# Mutating an antibody Fv against a DUF465 domain-containing protein

The target was a DUF465 domain-containing protein.

Target sequence: MDTTSPSDIALKLAELRQQHRALDERIAQLAANAGDELEAKRLKRRKLQLKDCIARLESLLIPDEPA

Starting Fv, numbered sequentially along each chain: VH: EVQLVESGGGLVQPGGSLRLSCAASGFSFWFSTMNWVRQAPGKGLEWVGEIRWNPDGITTHYAESVKGRFTISRDDSKNSLYLQMNSLKTEDTAVYYCARLDSWVVDVSGNNNNEAPWGQGTTVTVSS VL: DIVMTQTPLSLSVTPGQPASISCKSSQSLVDSDGDTLLNWVLQKPGQSPQRLIYEAIFRSSGVPDRFSGSGSGTDFTLKISRVEAEDVGVYYCMQDYGNGTFGQGTKLEIK

In silico complex, binder last:
Amino acid sequence: MDTTSPSDIALKLAELRQQHRALDERIAQLAANAGDELEAKRLKRRKLQLKDCIARLESLLIPDEPA
Amino acid sequence: EVQLVESGGGLVQPGGSLRLSCAASGFSFWFSTMNWVRQAPGKGLEWVGEIRWNPDGITTHYAESVKGRFTISRDDSKNSLYLQMNSLKTEDTAVYYCARLDSWVVDVSGNNNNEAPWGQGTTVTVSS
Amino acid sequence: DIVMTQTPLSLSVTPGQPASISCKSSQSLVDSDGDTLLNWVLQKPGQSPQRLIYEAIFRSSGVPDRFSGSGSGTDFTLKISRVEAEDVGVYYCMQDYGNGTFGQGTKLEIK
Repeated sequence: MDTTSPSDIALKLAELRQQHRALDERIAQLAANAGDELEAKRLKRRKLQLKDCIARLESLLIPDEPA
Repeated sequence: EVQLVESGGGLVQPGGSLRLSCAASGFSFWFSTMNWVRQAPGKGLEWVGEIRWNPDGITTHYAESVKGRFTISRDDSKNSLYLQMNSLKTEDTAVYYCARLDSWVVDVSGNNNNEAPWGQGTTVTVSS
Repeated sequence: DIVMTQTPLSLSVTPGQPASISCKSSQSLVDSDGDTLLNWVLQKPGQSPQRLIYEAIFRSSGVPDRFSGSGSGTDFTLKISRVEAEDVGVYYCMQDYGNGTFGQGTKLEIK
């Protein structure tokens, strides 16, 4: 199985998007409870890092076309 | 459940070769930086190397003591990590662990025994 | 490589008393995102290592609150507020900022 195929990239994207949604849910839970501000800030940084990975993988699915 | 299981250890003569395996489950293996760490008898933990996924490609890094002799690889379709050890020396005698060590962790499980998991170890003995 | 230096290398503690372990790195462990990439790992007798603290201050899931981490930059401390018999083992600091490295370990014993 080719690890760089479009279908393999799509599977990786689906997994990363699921992790991104899980982070959103966890951050919302922490926001509902006072006293978890450091953990919430850390998870928000991780969410941005994950979003960057998703964006990089999405760019691999868009072919570059000559002008 | 997060789990790592090492295998492939054994007795080998100096100059010989051995291949260790690590079977992973319960977490995003392909996205994780995986590590090999060893512990010689009666000694502390020594990092051996890592294999890391990046959007631009897979990278590996090694401790100076093993560089050029050891090769880390992975098979994401089998959730398996490998350590190929060549030109083995008596000082390579150790218990070898596979582990996730990085601080970037999405802890959705809450299970402390499986968080940042380490395997049980596999023993390599290099002796005449 | 980043050198990790632990003190003390051995510690004998009466149950119920506090314990403190120091770790110094040869360079800053703070990355470009502001995260401090320092972990504390415990290896109990006959067991595989387990992570106690990540990013210098955060307890891993299930780790009792008598364990705490502090410090930043190059100087780090692990504290146990009240040592219990189950805390016996070897404690390592470990960095994952660069190529991973471990401190020498601190053996904790009950006296």

Every structure and outcome here reflects a computed view of the interface rather than a laboratory measurement.

## 1. VH S28→D

After VH S28→D, the predicted affinity for the target was far lower. In the parent, this CDR-H1 serine hydrogen-bonded to target E15 and Q19, whereas the mutant could not be placed reliably. A small neutral hydroxyl probably suited the site better than a carboxylate beside the acidic E15. The starting design remained the parent.

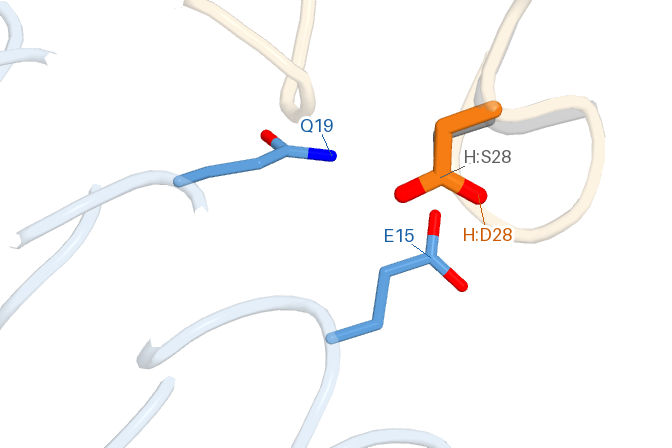
VH S28→D laid onto the parent's pose, with the old side chain in gray, the new one in orange, and target E15 and Q19 in blue. These views use one predicted model apiece and draw its polar contacts as dashes; the discussion ignores those that don't recur across predictions.

## 2. VH V105→Q / VL D33→T

With VH V105→Q / VL D33→T, the computed affinity stayed about where it was. VH V105 in CDR-H3 had only grazed target R46, and glutamine found no lasting partner. In CDR-L1, threonine gave up the aspartate's hydrogen bond to target Q49, suggesting that this bond was dispensable. Neither mutation was kept.

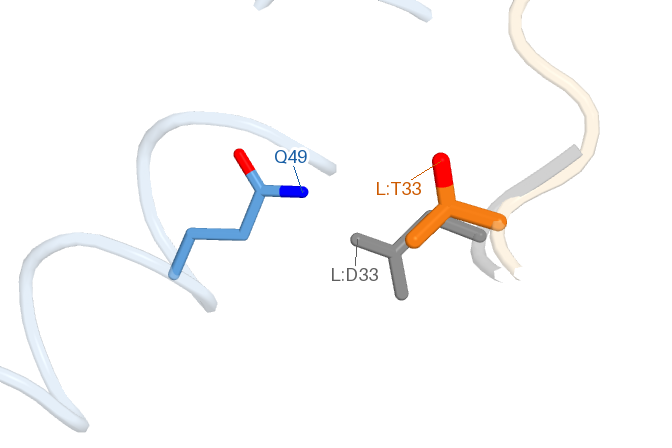
VL D33→T beside target Q49.

## 3. VH W30→L / VL F58→Q

With VH W30→L / VL F58→Q, the mutant was predicted to rank far below the parent as a binder. VH W30 in CDR-H1 had lain against target K12, E15 and L16 and hydrogen-bonded to E15, while VL F58 in CDR-L2 had covered target L38, E39 and R42. The mutant had no dependable binding pose and was dropped. Broad aromatic faces probably covered these long side chains better, though the loss could not be assigned to either mutation.

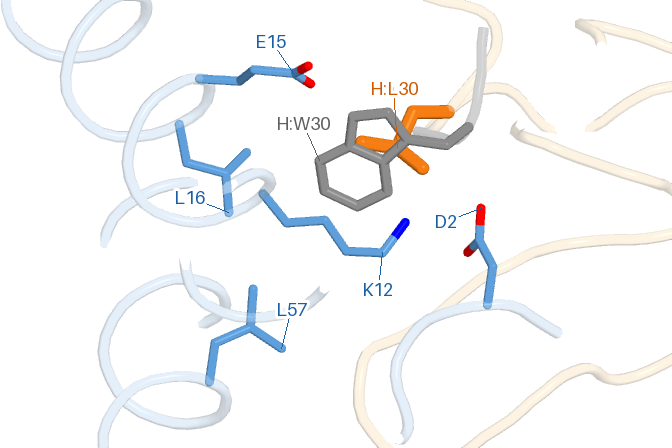
VH W30→L with target K12, E15, L16 and L57.

## 4. VH D56→E

Given VH D56→E, the mutant was expected to surpass the parent in binding the target. Both acids formed a salt bridge from CDR-H2 to target R56, but nearby VH W53 now also rested against target C53. Glutamate's extra methylene may have let the loop settle while preserving the charge pair. This mutant became the parent.

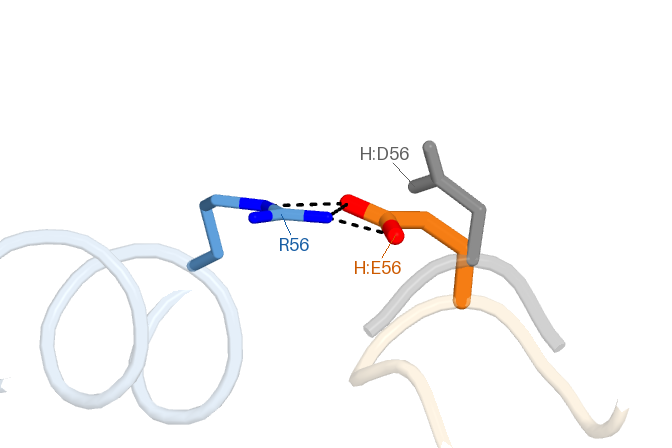
VH D56→E beside target R56.

## 5. VH N112→L / VL D33→N

Under VH N112→L / VL D33→N, the modelled interface became weaker. The CDR-H3 leucine reached target A22, L23 and R26, where asparagine had made no stable contact, and VH V106 met target Q19. However, VL position 33 lost its charge and traded its hydrogen bond to target Q49 for a backbone hydrogen bond with R45, while VL Y54 stopped packing against target R42. The VL losses may have outweighed the added packing, and the parent was retained.

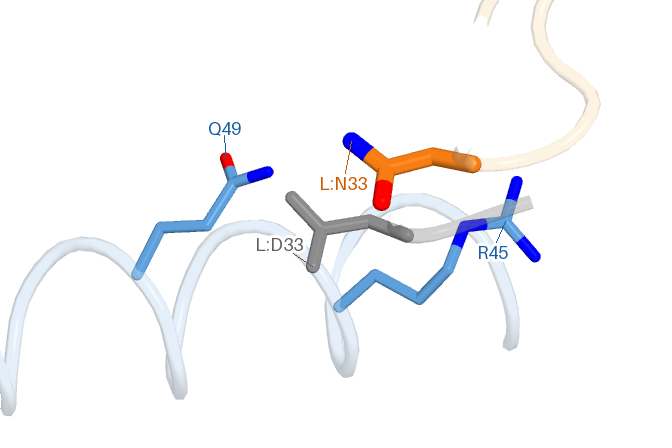
VL D33→N with target R45 and Q49.

## 6. VH V105→D

After VH V105→D, the predicted affinity was about the same. Neither valine nor aspartate held a steady contact with the target, so the new charge apparently had nothing to contribute. The parent was unchanged.

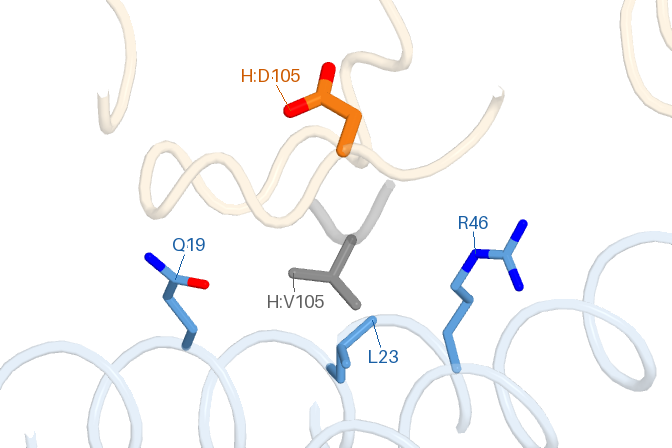
VH V105→D with target Q19, L23 and R46.

## 7. VH D107→L / VL D35→E

With VH D107→L / VL D35→E, the computed affinity held roughly level. VH position 107 in CDR-H3 only skimmed target A22 with either side chain. In CDR-L1, glutamate kept the salt bridge to target R46, replaced the one to R45 with packing, and hydrogen-bonded to Q49. VH W53 gained contact with target K12, while VL F58 lost target E39. These exchanges seemed to cancel, and the pair was set aside.

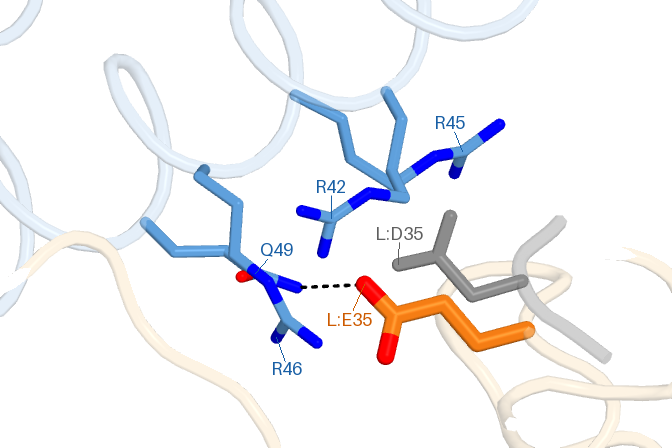
VL D35→E with target R42, R45, R46 and Q49.

## 8. VH N113→F / VH N114→Y

With VH N113→F / VH N114→Y, predicted binding ranked far below the parent's. VH N113 had just brushed target Q19, and VH N114 had no persistent contact, so lost contacts did not explain the result. The mutant yielded no trustworthy pose, perhaps because bulky rings disturbed the shape of CDR-H3, and it was discarded.

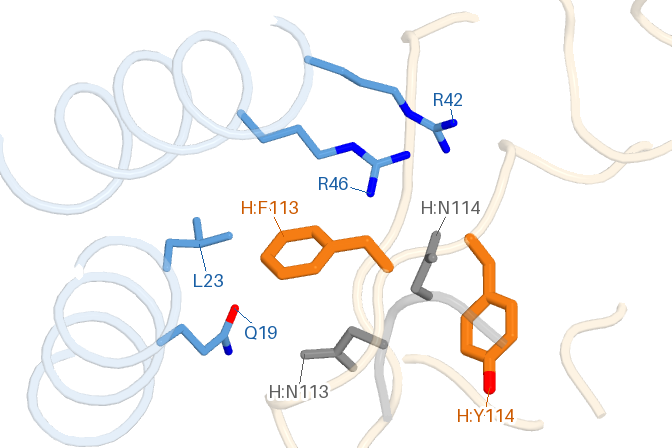
VH N113→F / VH N114→Y with target Q19, L23, R42 and R46.

## 9. VH D107→S / VH S109→N

Given VH D107→S / VH S109→N, the mutant was expected to roughly equal the parent in binding. VH position 107 lost its glancing contact with target A22, VH position 109 lost a hydrogen bond to target Q18, and VL D35 no longer bridged to target R46. Those interactions apparently counted for little here. The parent stayed.

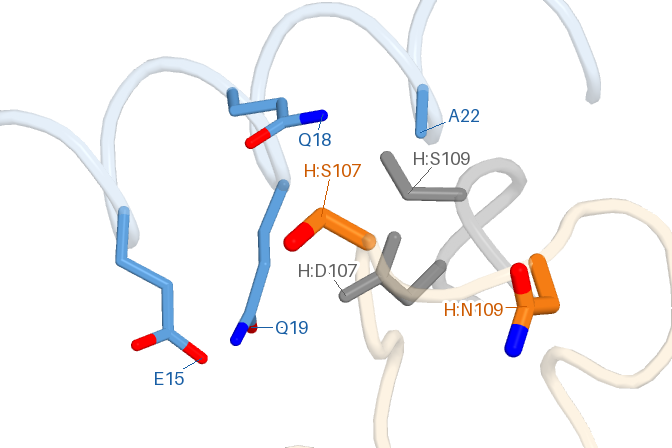
VH D107→S / VH S109→N with target E15, Q18, Q19 and A22.

## 10. VH S28→T / VH P55→R

Under VH S28→T / VH P55→R, the predicted interface became far weaker. VH S28 had hydrogen-bonded to target E15, and VH P55 in CDR-H2 had nestled against target C53, R56 and L57. The mutant's placement was uncertain. Arginine may have been repelled by target R56, or threonine's methyl group may have crowded the serine's site. Both mutations were dropped.

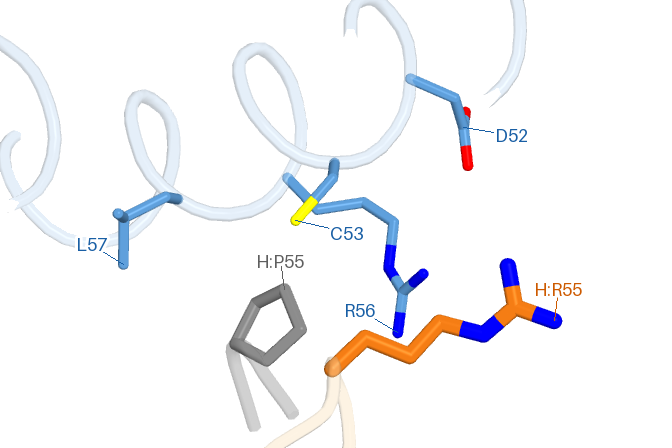
VH P55→R laid onto the parent's pose, with target D52, C53, R56 and L57.

## 11. VH D107→L

After VH D107→L, the computed affinity was essentially unchanged. The side chain swapped a marginal contact with target A22 for one with Q19. VH W53 reached target K12 and VH S103 gained a hydrogen bond to target R46, without evident benefit. The parent was retained.

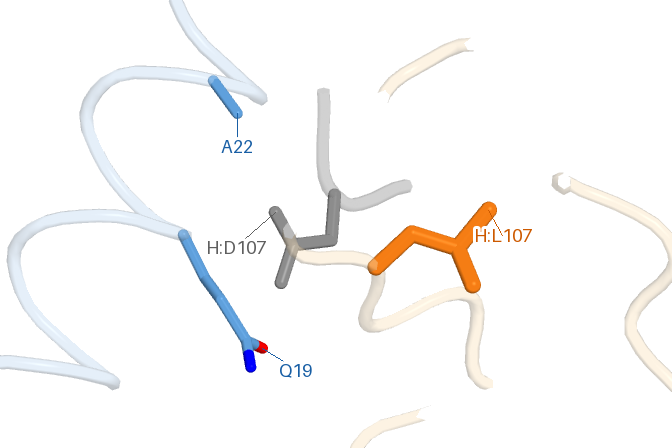
VH D107→L with target Q19 and A22.

## 12. VH V105→D / VH D107→L

With VH V105→D / VH D107→L, the predicted affinity rose. Both positions had been largely idle. Now VH D105 formed a salt bridge with target R42 and leaned on L23, VH L107 lay against target Q18 and Q19, and VH S103 gained a hydrogen bond to target R46. Each mutation had been neutral alone, so together they probably let CDR-H3 seat in a way that neither allowed separately. The double mutant became the parent.

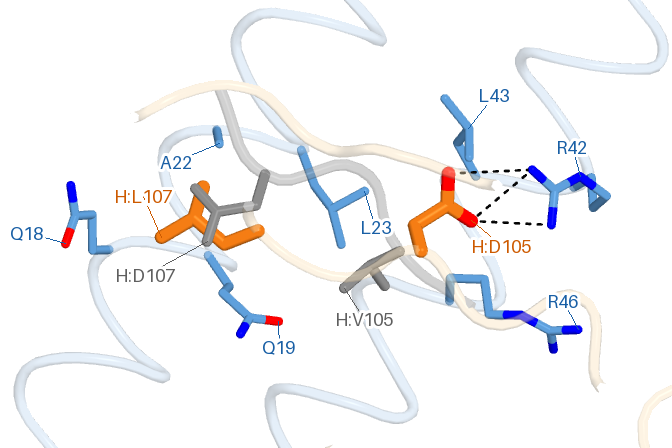
VH V105→D / VH D107→L with target Q18, Q19, L23, R42 and R46.

## 13. VH N112→L / VL D35→E

With VH N112→L / VL D35→E, the mutant was predicted to rank above the parent as a binder. VH N112 had touched target L23 and hydrogen-bonded to its backbone, whereas leucine spread across Q19, A22 and L23, a largely nonpolar patch. VL E35 still packed against target R45 and bridged to R46, but exchanged the R45 salt bridge for a hydrogen bond to Q49. Target R45 gained a salt bridge from VL E55 and packing from VL D33, while VH F31 lost target Q19.

Both mutations had appeared in earlier pairs without benefit, so their value probably depended on the surrounding residues. Neither was tested alone, and both passed into the new parent.

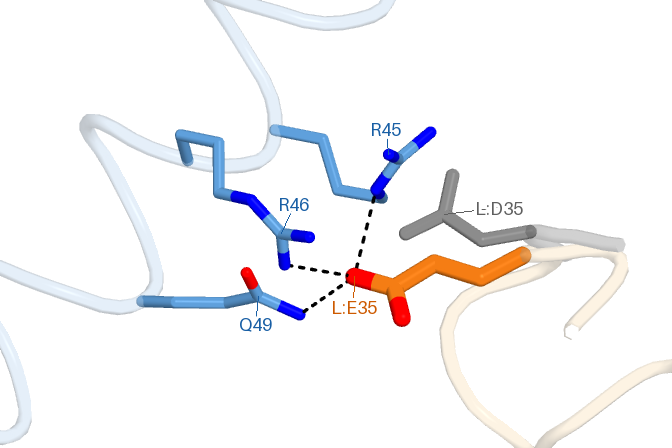
VL D35→E with target R45, R46 and Q49.

## 14. VH L107→N / VL Y54→D

Given VH L107→N / VL Y54→D, the mutant was expected to fall short of the parent in binding. Asparagine lost the leucine's packing against target E15, Q18 and Q19. At VL framework position 54, a salt bridge replaced the ring's contact with target R42. VH S103 also lost hydrogen bonds to target R42 and R46, and VH W53 left target L16, although VH V106 gained target Q19. The new charge pair apparently could not repay these losses, and the parent was kept.

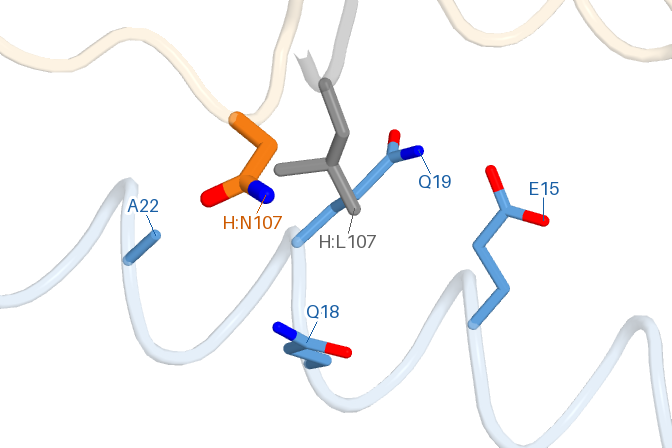
VH L107→N with target E15, Q18, Q19 and A22.

## 15. VL E35→R

Under VL E35→R, the modelled interface became weaker. Glutamate had engaged target R45, R46 and Q49, whereas arginine put a positive charge close to R46. VL D33 also lost its packing against target R45, and VL E55 its salt bridge there. Repulsion from this basic patch was the likely cause, and the mutation was rejected.

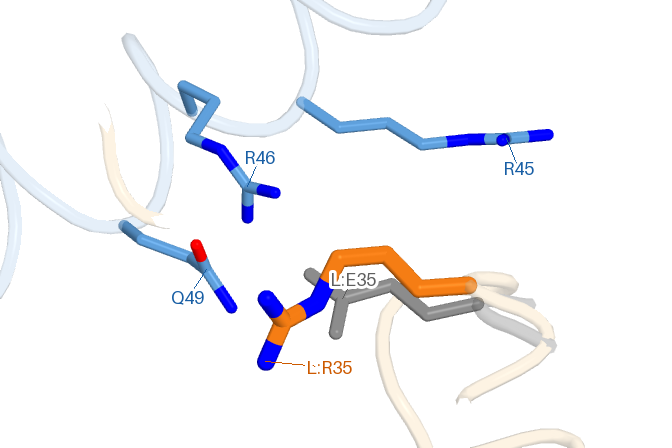
VL E35→R with target R45, R46 and Q49.

## The final design and what the predictions favored

Mutant 13 was the best overall and was predicted to bind far better than the starting Fv. It carried VH D56→E / VH V105→D / VH D107→L / VH N112→L / VL D35→E.

Final sequence: VH: EVQLVESGGGLVQPGGSLRLSCAASGFSFWFSTMNWVRQAPGKGLEWVGEIRWNPEGITTHYAESVKGRFTISRDDSKNSLYLQMNSLKTEDTAVYYCARLDSWDVLVSGNLNNEAPWGQGTTVTVSS VL: DIVMTQTPLSLSVTPGQPASISCKSSQSLVDSDGETLLNWVLQKPGQSPQRLIYEAIFRSSGVPDRFSGSGSGTDFTLKISRVEAEDVGVYYCMQDYGNGTFGQGTKLEIK

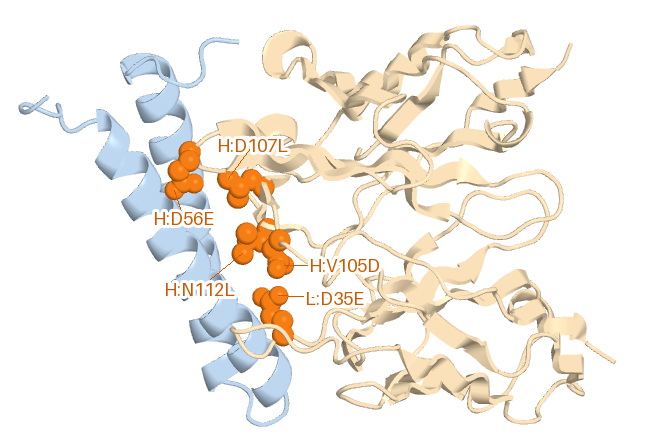
The final complex, with the target in pale blue, the binder in pale orange and the mutated side chains as orange spheres.

The predictions favored acids facing the target's helical arginines: VH D105 at R42, VL E35 at R46, VL E55 at R45 and R46, and VH E56, in preference to aspartate, at R56. They also favored leucines at VH 107 and 112 along the target stretch from E15 to L23, although these, like VH D105, brought gains only as parts of particular pairs.

Rings supplied much of the remaining modelled interface. VH W30, F31, W53 and P55 covered the target surface around K12, L16, C53 and L57, VH W104 lay over target R46, Q49 and L50, and VL Y54 and F58 met target R42. Small serines at VH 28 and 103 provided hydrogen bonds.

The predictions argued against placing like charges together, as with an acid at VH 28 or arginine at VL 35. On the less certain evidence of paired mutations, they also disfavored replacing the interface rings or putting bulky aromatics at VH 113 and 114.